# Mutations in a nanobody designed against an Anaerococcus SH3 domain protein

Target, an SH3 domain protein from Anaerococcus: MDIKIRQRTYRDEDNSFSPQLSYLIIEDTKMYSDKDKKSAVDNLDKGSIVKMIDPSDKDFALVDYNGNIGFVEKDVLKDF

Starting nanobody, numbered sequentially along the chain: QVQLQESGGGLVQPGGSLRLSCAASGSVSGIILMGWYRQTPGNQRELVATINSYGKTNYADSLKGRFTISRENAENTVYLQMNSLKPEDTAIYYCKYYIRRAIYTTTEYWGQGTQVTVSS

Predicted structure:
Amino acid sequence: MDIKIRQRTYRDEDNSFSPQLSYLIIEDTKMYSDKDKKSAVDNLDKGSIVKMIDPSDKDFALVDYNGNIGFVEKDVLKDF
Amino acid sequence: QVQLQESGGGLVQPGGSLRLSCAASGSVSGIILMGWYRQTPGNQRELVATINSYGKTNYADSLKGRFTISRENAENTVYLQMNSLKPEDTAIYYCKYYIRRAIYTTTEYWGQGTQVTVSS
Repeated sequence: MDIKIRQRTYRDEDNSFSPQLSYLIIEDTKMYSDKDKKSAVDNLDKGSIVKMIDPSDKDFALVDYNGNIGFVEKDVLKDF
Repeated sequence: QVQLQESGGGLVQPGGSLRLSCAASGSVSGIILMGWYRQTPGNQRELVATINSYGKTNYADSLKGRFTISRENAENTVYLQMNSLKPEDTAIYYCKYYIRRAIYTTTEYWGQGTQVTVSS
């Protein structure tokens, strides 16, 4: 299955893009409600695929996993 | 830009109920995540509940069963129904919206907060 999706990005006044690039979860991890580990809201198994929403924070990425939206640590994400 | 206005806070007796509202106005296209947080003096802000653009909800474990988050898409408003209130629920309640502005670009917006006081 090909999950490589999109790579085009524009400045703020440009068009927004869909779809988002997908990432692989490389070890069991949690999804959090914010850019910290205080409130876990889901569990993600190694091998899960997530859609990237916002990678801009240094430690956490905002992702979409099967309709749950939250933050995962960047250390467990791998592009492919 | 975006302005968030909370309402519905106030003084309530233990065991009572309140419904908080948070209305968003301005450039509100692209809302993906909305939530309620609360803060007491001297403590860090803590999660109460979130609801996303798909309608999926999440709650802080300590609050499950007493609080319900919901939303009204047509008016860009999120609600927090708080039942069986306890003195320890006394806090300033803040809403937050997370709005997608472009691919890989999101902005978070906070309300000014509304005080909830649970006291006999």

All structures and binding effects were computed rather than measured.

## Y to Q at position 54, T to H at position 106

The binder's Y54, in CDR2, hydrogen-bonded to target D64 and lay against G67 and I69, while T106, in CDR3, bonded to target D54 through both backbone and side chain. Predicted binding worsened greatly with the two mutations, and the starting design remained the current lead. No reliable pose emerged, possibly because glutamine lacked the flat ring and histidine was too bulky beside target D54.

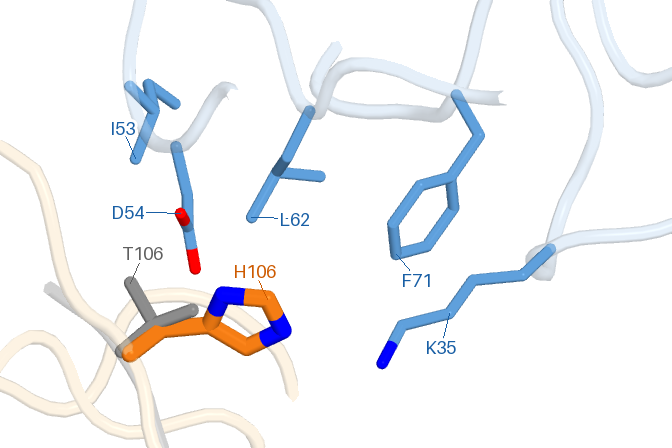
T to H at position 106, overlaid on the earlier pose near target I53, D54 and L62, with the old side chain gray, the new one orange and the target blue. Throughout, dashed lines are the polar contacts of just the one model drawn; the text counts only contacts that most of the models share.

## S to Y at position 53, Y to F at position 104

In the binder, S53 grazed target I69, and Y104 packed against target L21, M52 and P55, with a backbone hydrogen bond to I53. The pair was predicted to benefit binding, and this design became the current lead. Y53 found no stable partner, F104 kept the packing without the backbone bond, and binder E108 gained a salt bridge to target K35. Phenylalanine plausibly suited the nonpolar patch, although neither mutation was isolated.

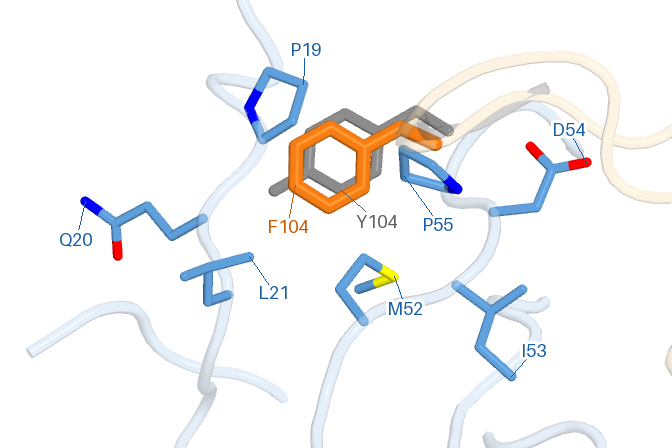
Y to F at position 104, with target L21, M52, I53 and P55.

## I to V at position 32, T to S at position 106

The binder's I32, in CDR1, rested on target I53, and T106 held target D54. The computed verdict on shortening both was strongly unfavorable. V32 touched target I69 instead, and S106 kept the backbone bond but lost the side-chain one. Threonine's methyl group may have helped orient its hydroxyl toward the aspartate.

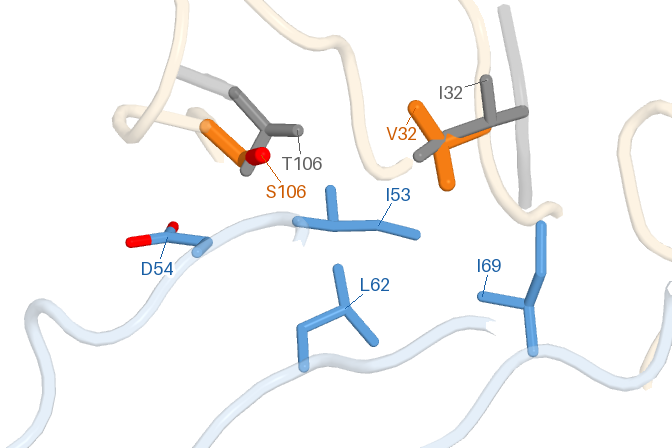
T to S at position 106 and I to V at position 32, with target I53, D54 and I69.

## N to Q at position 52, T to N at position 105

The binder's N52 bonded to the backbone of target G67 and packed against I69, whereas T105 only brushed target I53 and D54. The mutations yielded a binder predicted to grip much less firmly than the current lead. N105 stayed peripheral, but Q52 bonded to target N68 and the I69 backbone, and binder Y54 lost its bond to D64. The longer amide may have displaced its neighbors.

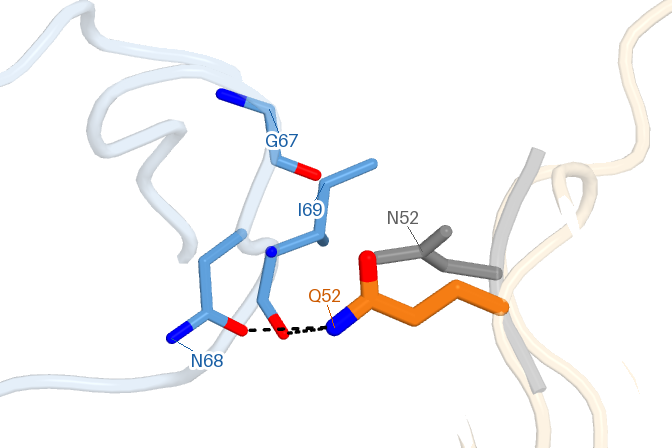
N to Q at position 52, with target G67, N68 and I69.

## N to M at position 58, R to T at position 100

The binder's N58 lay on target V41 and hydrogen-bonded to N68, while R100 leaned on target I53. With both replaced, the current lead remained by far the better predicted binder. The complex could not be modelled reliably, but methionine's inability to reproduce the amide's hydrogen bond was a plausible cause.

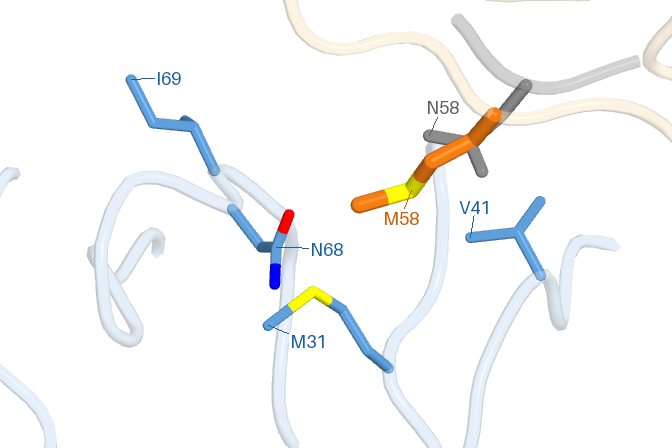
N to M at position 58, with target V41 and N68.

## Y to F at position 54, R to L at position 100

These mutations removed the binder's Y54 hydroxyl, which bonded to target D64, and the arginine resting on target I53. They seemed to hurt predicted binding badly. The pose shifted, bringing binder I32, Y53 and F54 against target I5 and leaving L100 with only glancing contacts. F54 still touched G67 and I69, suggesting that the missing bond had helped fix the loop's position.

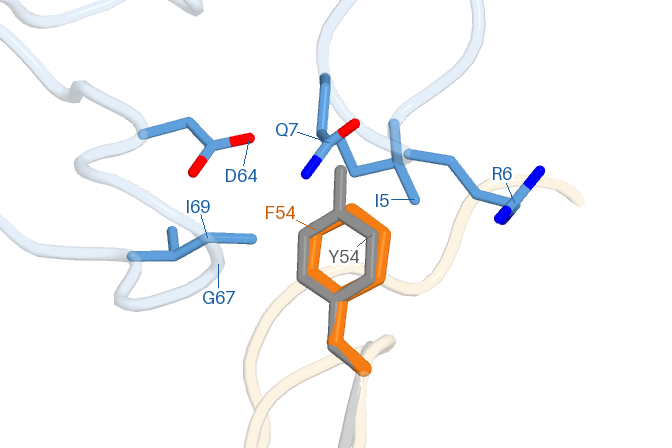
Y to F at position 54, with the old binder overlaid on the new pose near target I5, D64, G67 and I69.

## Y to H at position 98, A to G at position 102

The binder's Y98 packed against target F71 and bonded to D34, while A102, also in CDR3, had no lasting contact. Predicted binding improved, and this design became the current lead. H98 kept only the F71 contact, G102 stayed free, and binder Y37 switched its hydrogen bond from target D34 to the S33 backbone. A smaller ring or a more flexible loop may have eased the fit, but the contacts did not explain the gain.

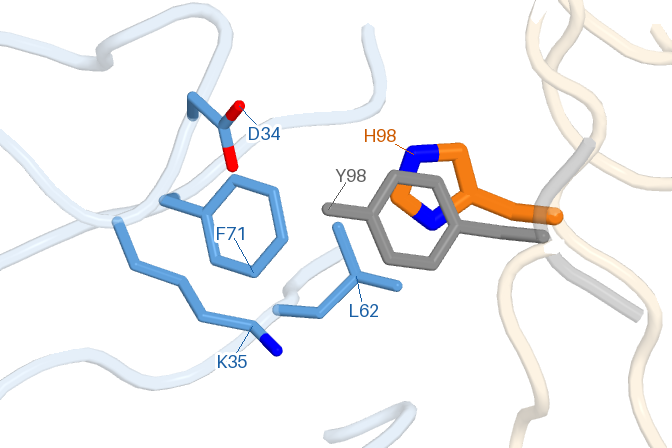
Y to H at position 98, with target D34, K35 and F71.

## Y to L at position 54, F to V at position 104

The binder's Y54 bonded to target D64, and F104 now covered target P19, Q20, L21 and M52. For predicted binding, replacing both rings was very harmful. No dependable pose was found. Leucine could not bond to the aspartate, and valine was probably too small to span the patch.

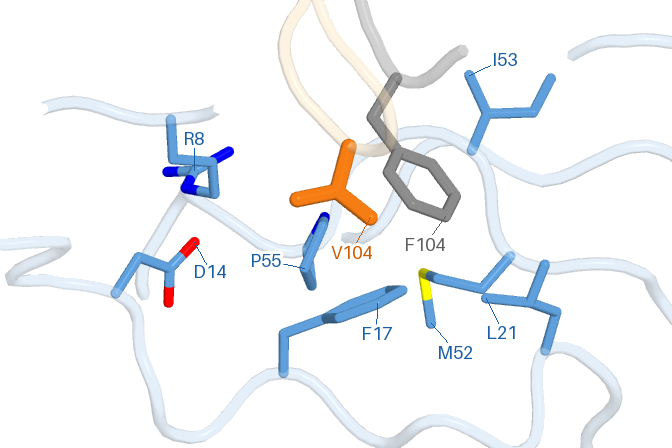
F to V at position 104, with target L21, M52, I53 and P55.

## K to D at position 96, R to L at position 100

The binder's K96 formed a salt bridge with target D34, while R100 now only skimmed target M52 and I53. The prediction for this pair was highly unfavorable. The binder had no well-defined placement, plausibly because the charge reversal set two acidic side chains against each other.

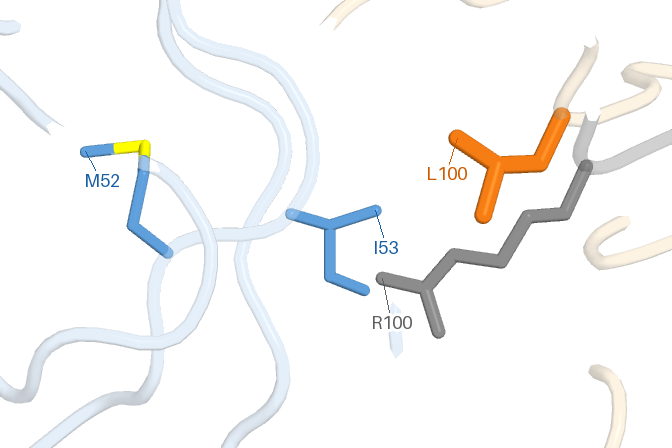
R to L at position 100, with target M52 and I53.

## L to I at position 33, I to Y at position 103

The binder's L33 lightly touched target I69, and I103 packed against target L21. The resulting design was expected to hold the target less firmly than the current lead. I33 packed against I69, Y103 moved to target P19, and binder Y37 returned from the S33 backbone to D34. Binder E108 also lost its bridge to target K35, which may have outweighed the added packing.

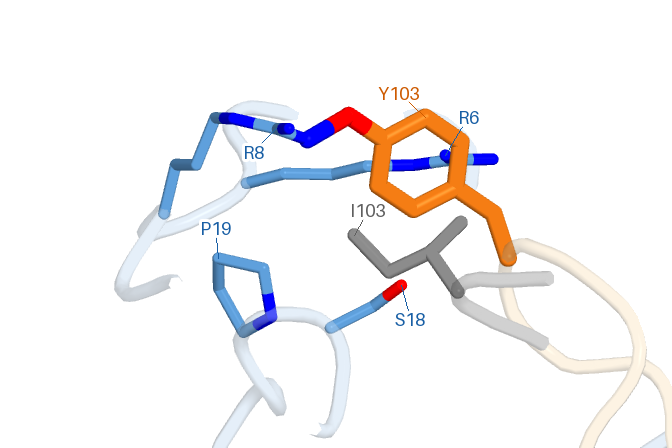
I to Y at position 103, with the old binder overlaid on the new pose near target S18 and P19.

## F to G at position 104, T to I at position 106

The binder's F104 covered the patch around target L21, and T106 bonded to target D54. Once both were mutated, the current lead was predicted to bind far better than the variant. No credible pose remained, probably because glycine left the patch bare and isoleucine offered the aspartate no hydroxyl.

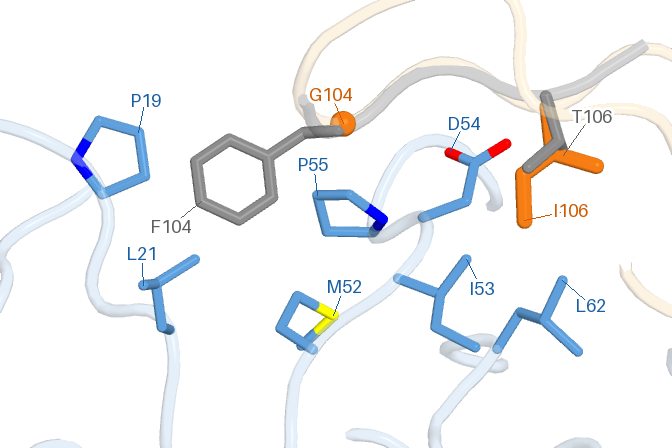
F to G at position 104 and T to I at position 106, overlaid on the earlier pose near target L21, M52 and D54.

## N to T at position 58, F to W at position 104

The binder's N58 touched target V41 and N68, and F104 spanned target P19 to L21 and M52. The mutations appeared to damage predicted binding severely. T58 kept V41 but lost the N68 bond, while W104 gave up Q20 and L21 and gained P55. Threonine was perhaps too short, and tryptophan too large to sit as phenylalanine had.

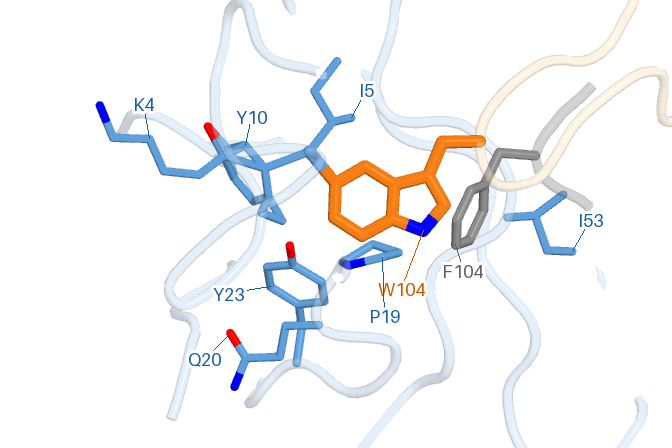
F to W at position 104, with target P19, Q20 and I53.

## F to P at position 104, T to K at position 105

Beside the binder's F104, with its patch around target L21, T105 made only faint contact with target I53 and D54. Modelled binding worsened sharply with these mutations. P104 touched only target P19 and P55, and K105 formed no salt bridge with D54. Uncovering L21 and M52 was a likely cost.

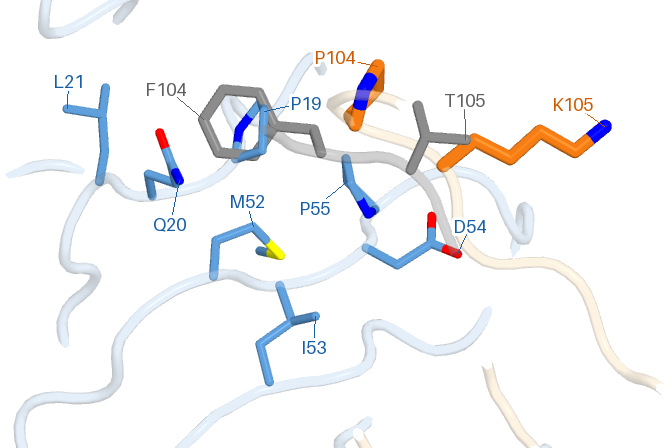
F to P at position 104 and T to K at position 105, with target P19, L21, M52, D54 and P55.

## I to T at position 103, E to K at position 108

The binder's I103 rested on target L21, while E108 bridged to target K35 despite lying near acidic D34. The pair was computed to be very harmful to binding, and no trustworthy pose resulted. Lysine may have traded repulsion from D34 for repulsion from K35, while threonine offered L21 less nonpolar surface.

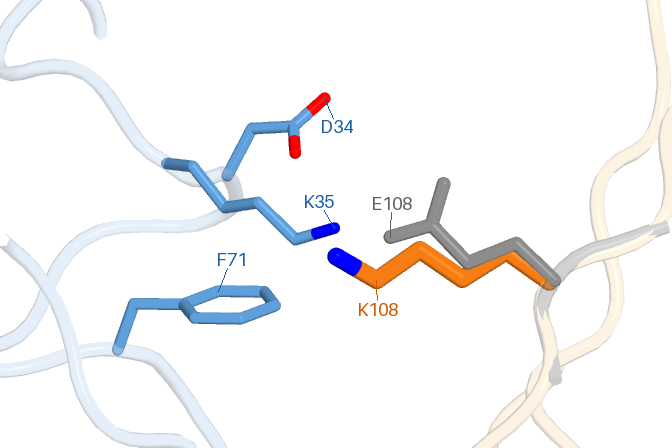
E to K at position 108, overlaid on the earlier pose near target D34 and K35.

## Y to F at position 54, T to E at position 105

The binder's Y54 bonded to target D64, and T105 sat loosely by target I53 and D54. The computed assessment was strongly unfavorable. F54 kept its packing on G67 and I69, E105 remained marginal, and binder I32 left target I53. The missing hydroxyl was again a likely cause, although an acid near target D54 could have contributed.

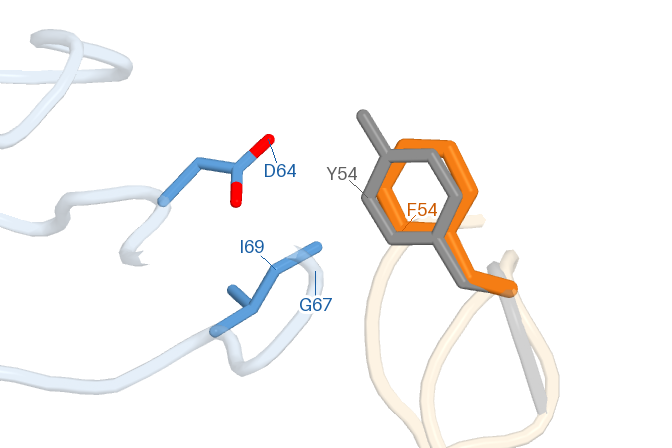
Y to F at position 54, with the old binder overlaid on the new pose near target D64, G67 and I69.

## Y to Q at position 54, F to W at position 104

The binder's Y54 lay across target D64, G67 and I69, and F104 across P19 to L21 and M52. Mutating them gave a far weaker predicted grip than that of the current lead. Q54 merely grazed G67, W104 exchanged P19 and Q20 for P55, and binder I32, Q44 and N52 each lost a contact. The altered side chains may have loosened the wider interface.

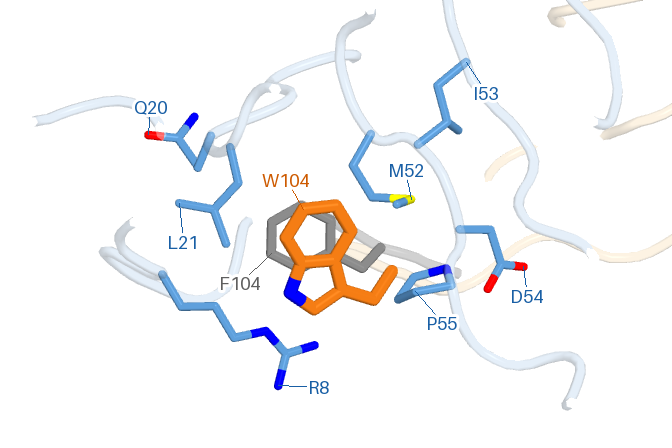
F to W at position 104, with the old binder overlaid on the new pose near target L21, M52 and P55.

## N to L at position 52, R to M at position 100

The binder's N52 bonded to the target's G67 backbone, and R100 brushed target M52 and I53. Against this design, the current lead stayed much the stronger predicted binder. The placement was uncertain, but leucine, though similar in size to asparagine, could not have supplied its hydrogen bond.

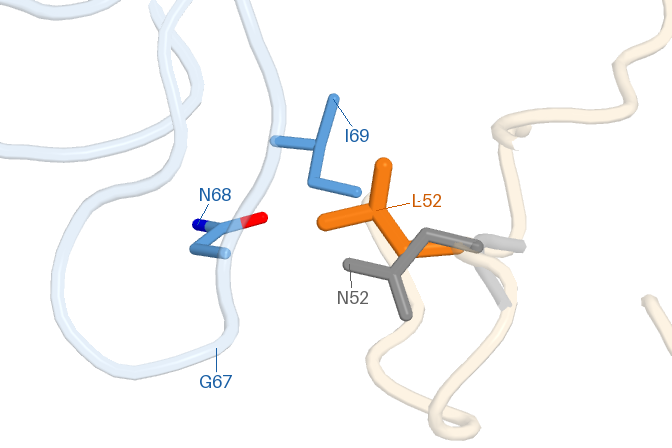
N to L at position 52, overlaid on the earlier pose near target G67, N68 and I69.

## Y to K at position 54, T to R at position 106

The binder's Y54 and T106 bonded to target aspartates D64 and D54, respectively. Basic residues there seemed to impair predicted binding greatly, and no convincing pose formed. Complementary charge apparently could not replace a precisely placed hydroxyl at one or both sites.

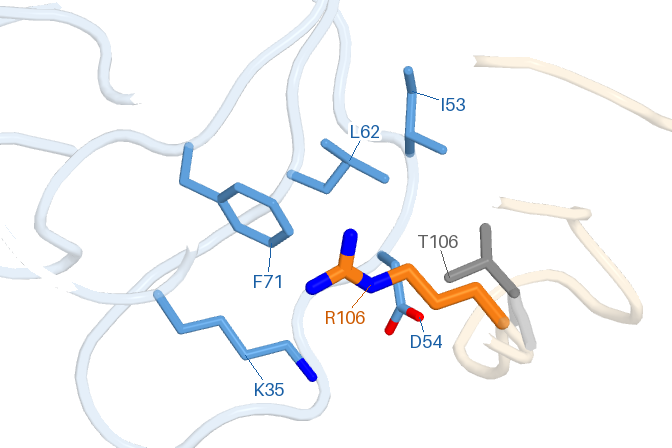
T to R at position 106, overlaid on the earlier pose near target K35, D54 and L62.

## N to Y at position 58, K to N at position 96

The binder's N58 bonded to target N68, and K96 paired with target D34. Predicted binding fell steeply with these mutations. Y58 retained only the V41 packing, and N96 had no consistent partner, so either lost polar contact could have been responsible.

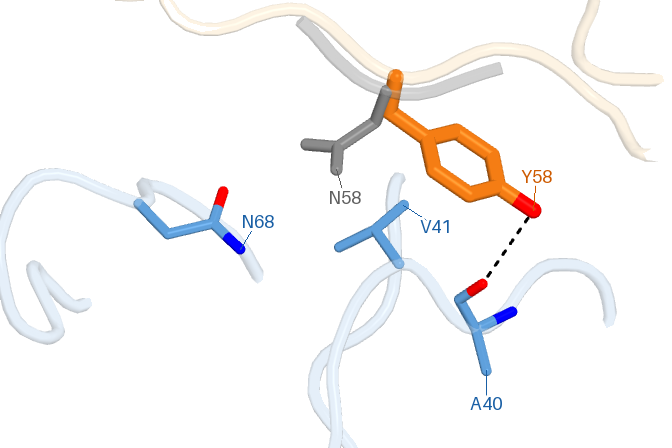
N to Y at position 58, with target V41 and N68.

## The final design and the target's preferences

The best design carried S to Y at position 53, Y to H at position 98, A to G at position 102 and Y to F at position 104. It was predicted to bind far better than the start, with moderate confidence in its interface.

Final sequence: QVQLQESGGGLVQPGGSLRLSCAASGSVSGIILMGWYRQTPGNQRELVATINYYGKTNYADSLKGRFTISRENAENTVYLQMNSLKPEDTAIYYCKYHIRRGIFTTTEYWGQGTQVTVSS

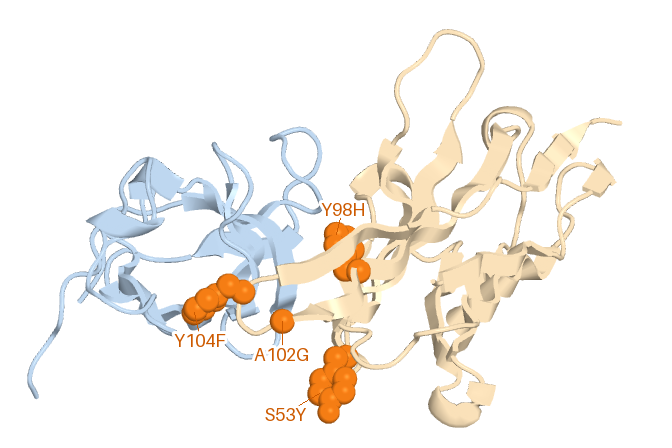
The final complex, with the target pale blue, the binder pale orange and the mutated side chains as orange spheres.

Because mutations came in pairs, preferences at single positions remained inferences. In CDR2, the predictions favored tyrosine at position 54, offering a hydroxyl to target D64 and a ring to G67 and I69, flanked by asparagines at 52 and 58 that bonded to the target's G67 backbone and N68.

In CDR3, they favored phenylalanine at 104 and isoleucine at 103 around target L21, threonine at 106 for target D54, and histidine at 98 against target F71. Lysine at 96 and glutamate at 108 matched the target's adjacent charges, D34 and K35. Isoleucine at 32 packed on target I53, and framework residues Y37, Q44 and L47 met the target loop from S33 to S39.

The predictions disfavored reversing either charge, removing the hydroxyl at 54, resizing the small hydrogen-bonding residues at 52, 58 and 106, and replacing phenylalanine at 104 with a nonaromatic residue or tryptophan.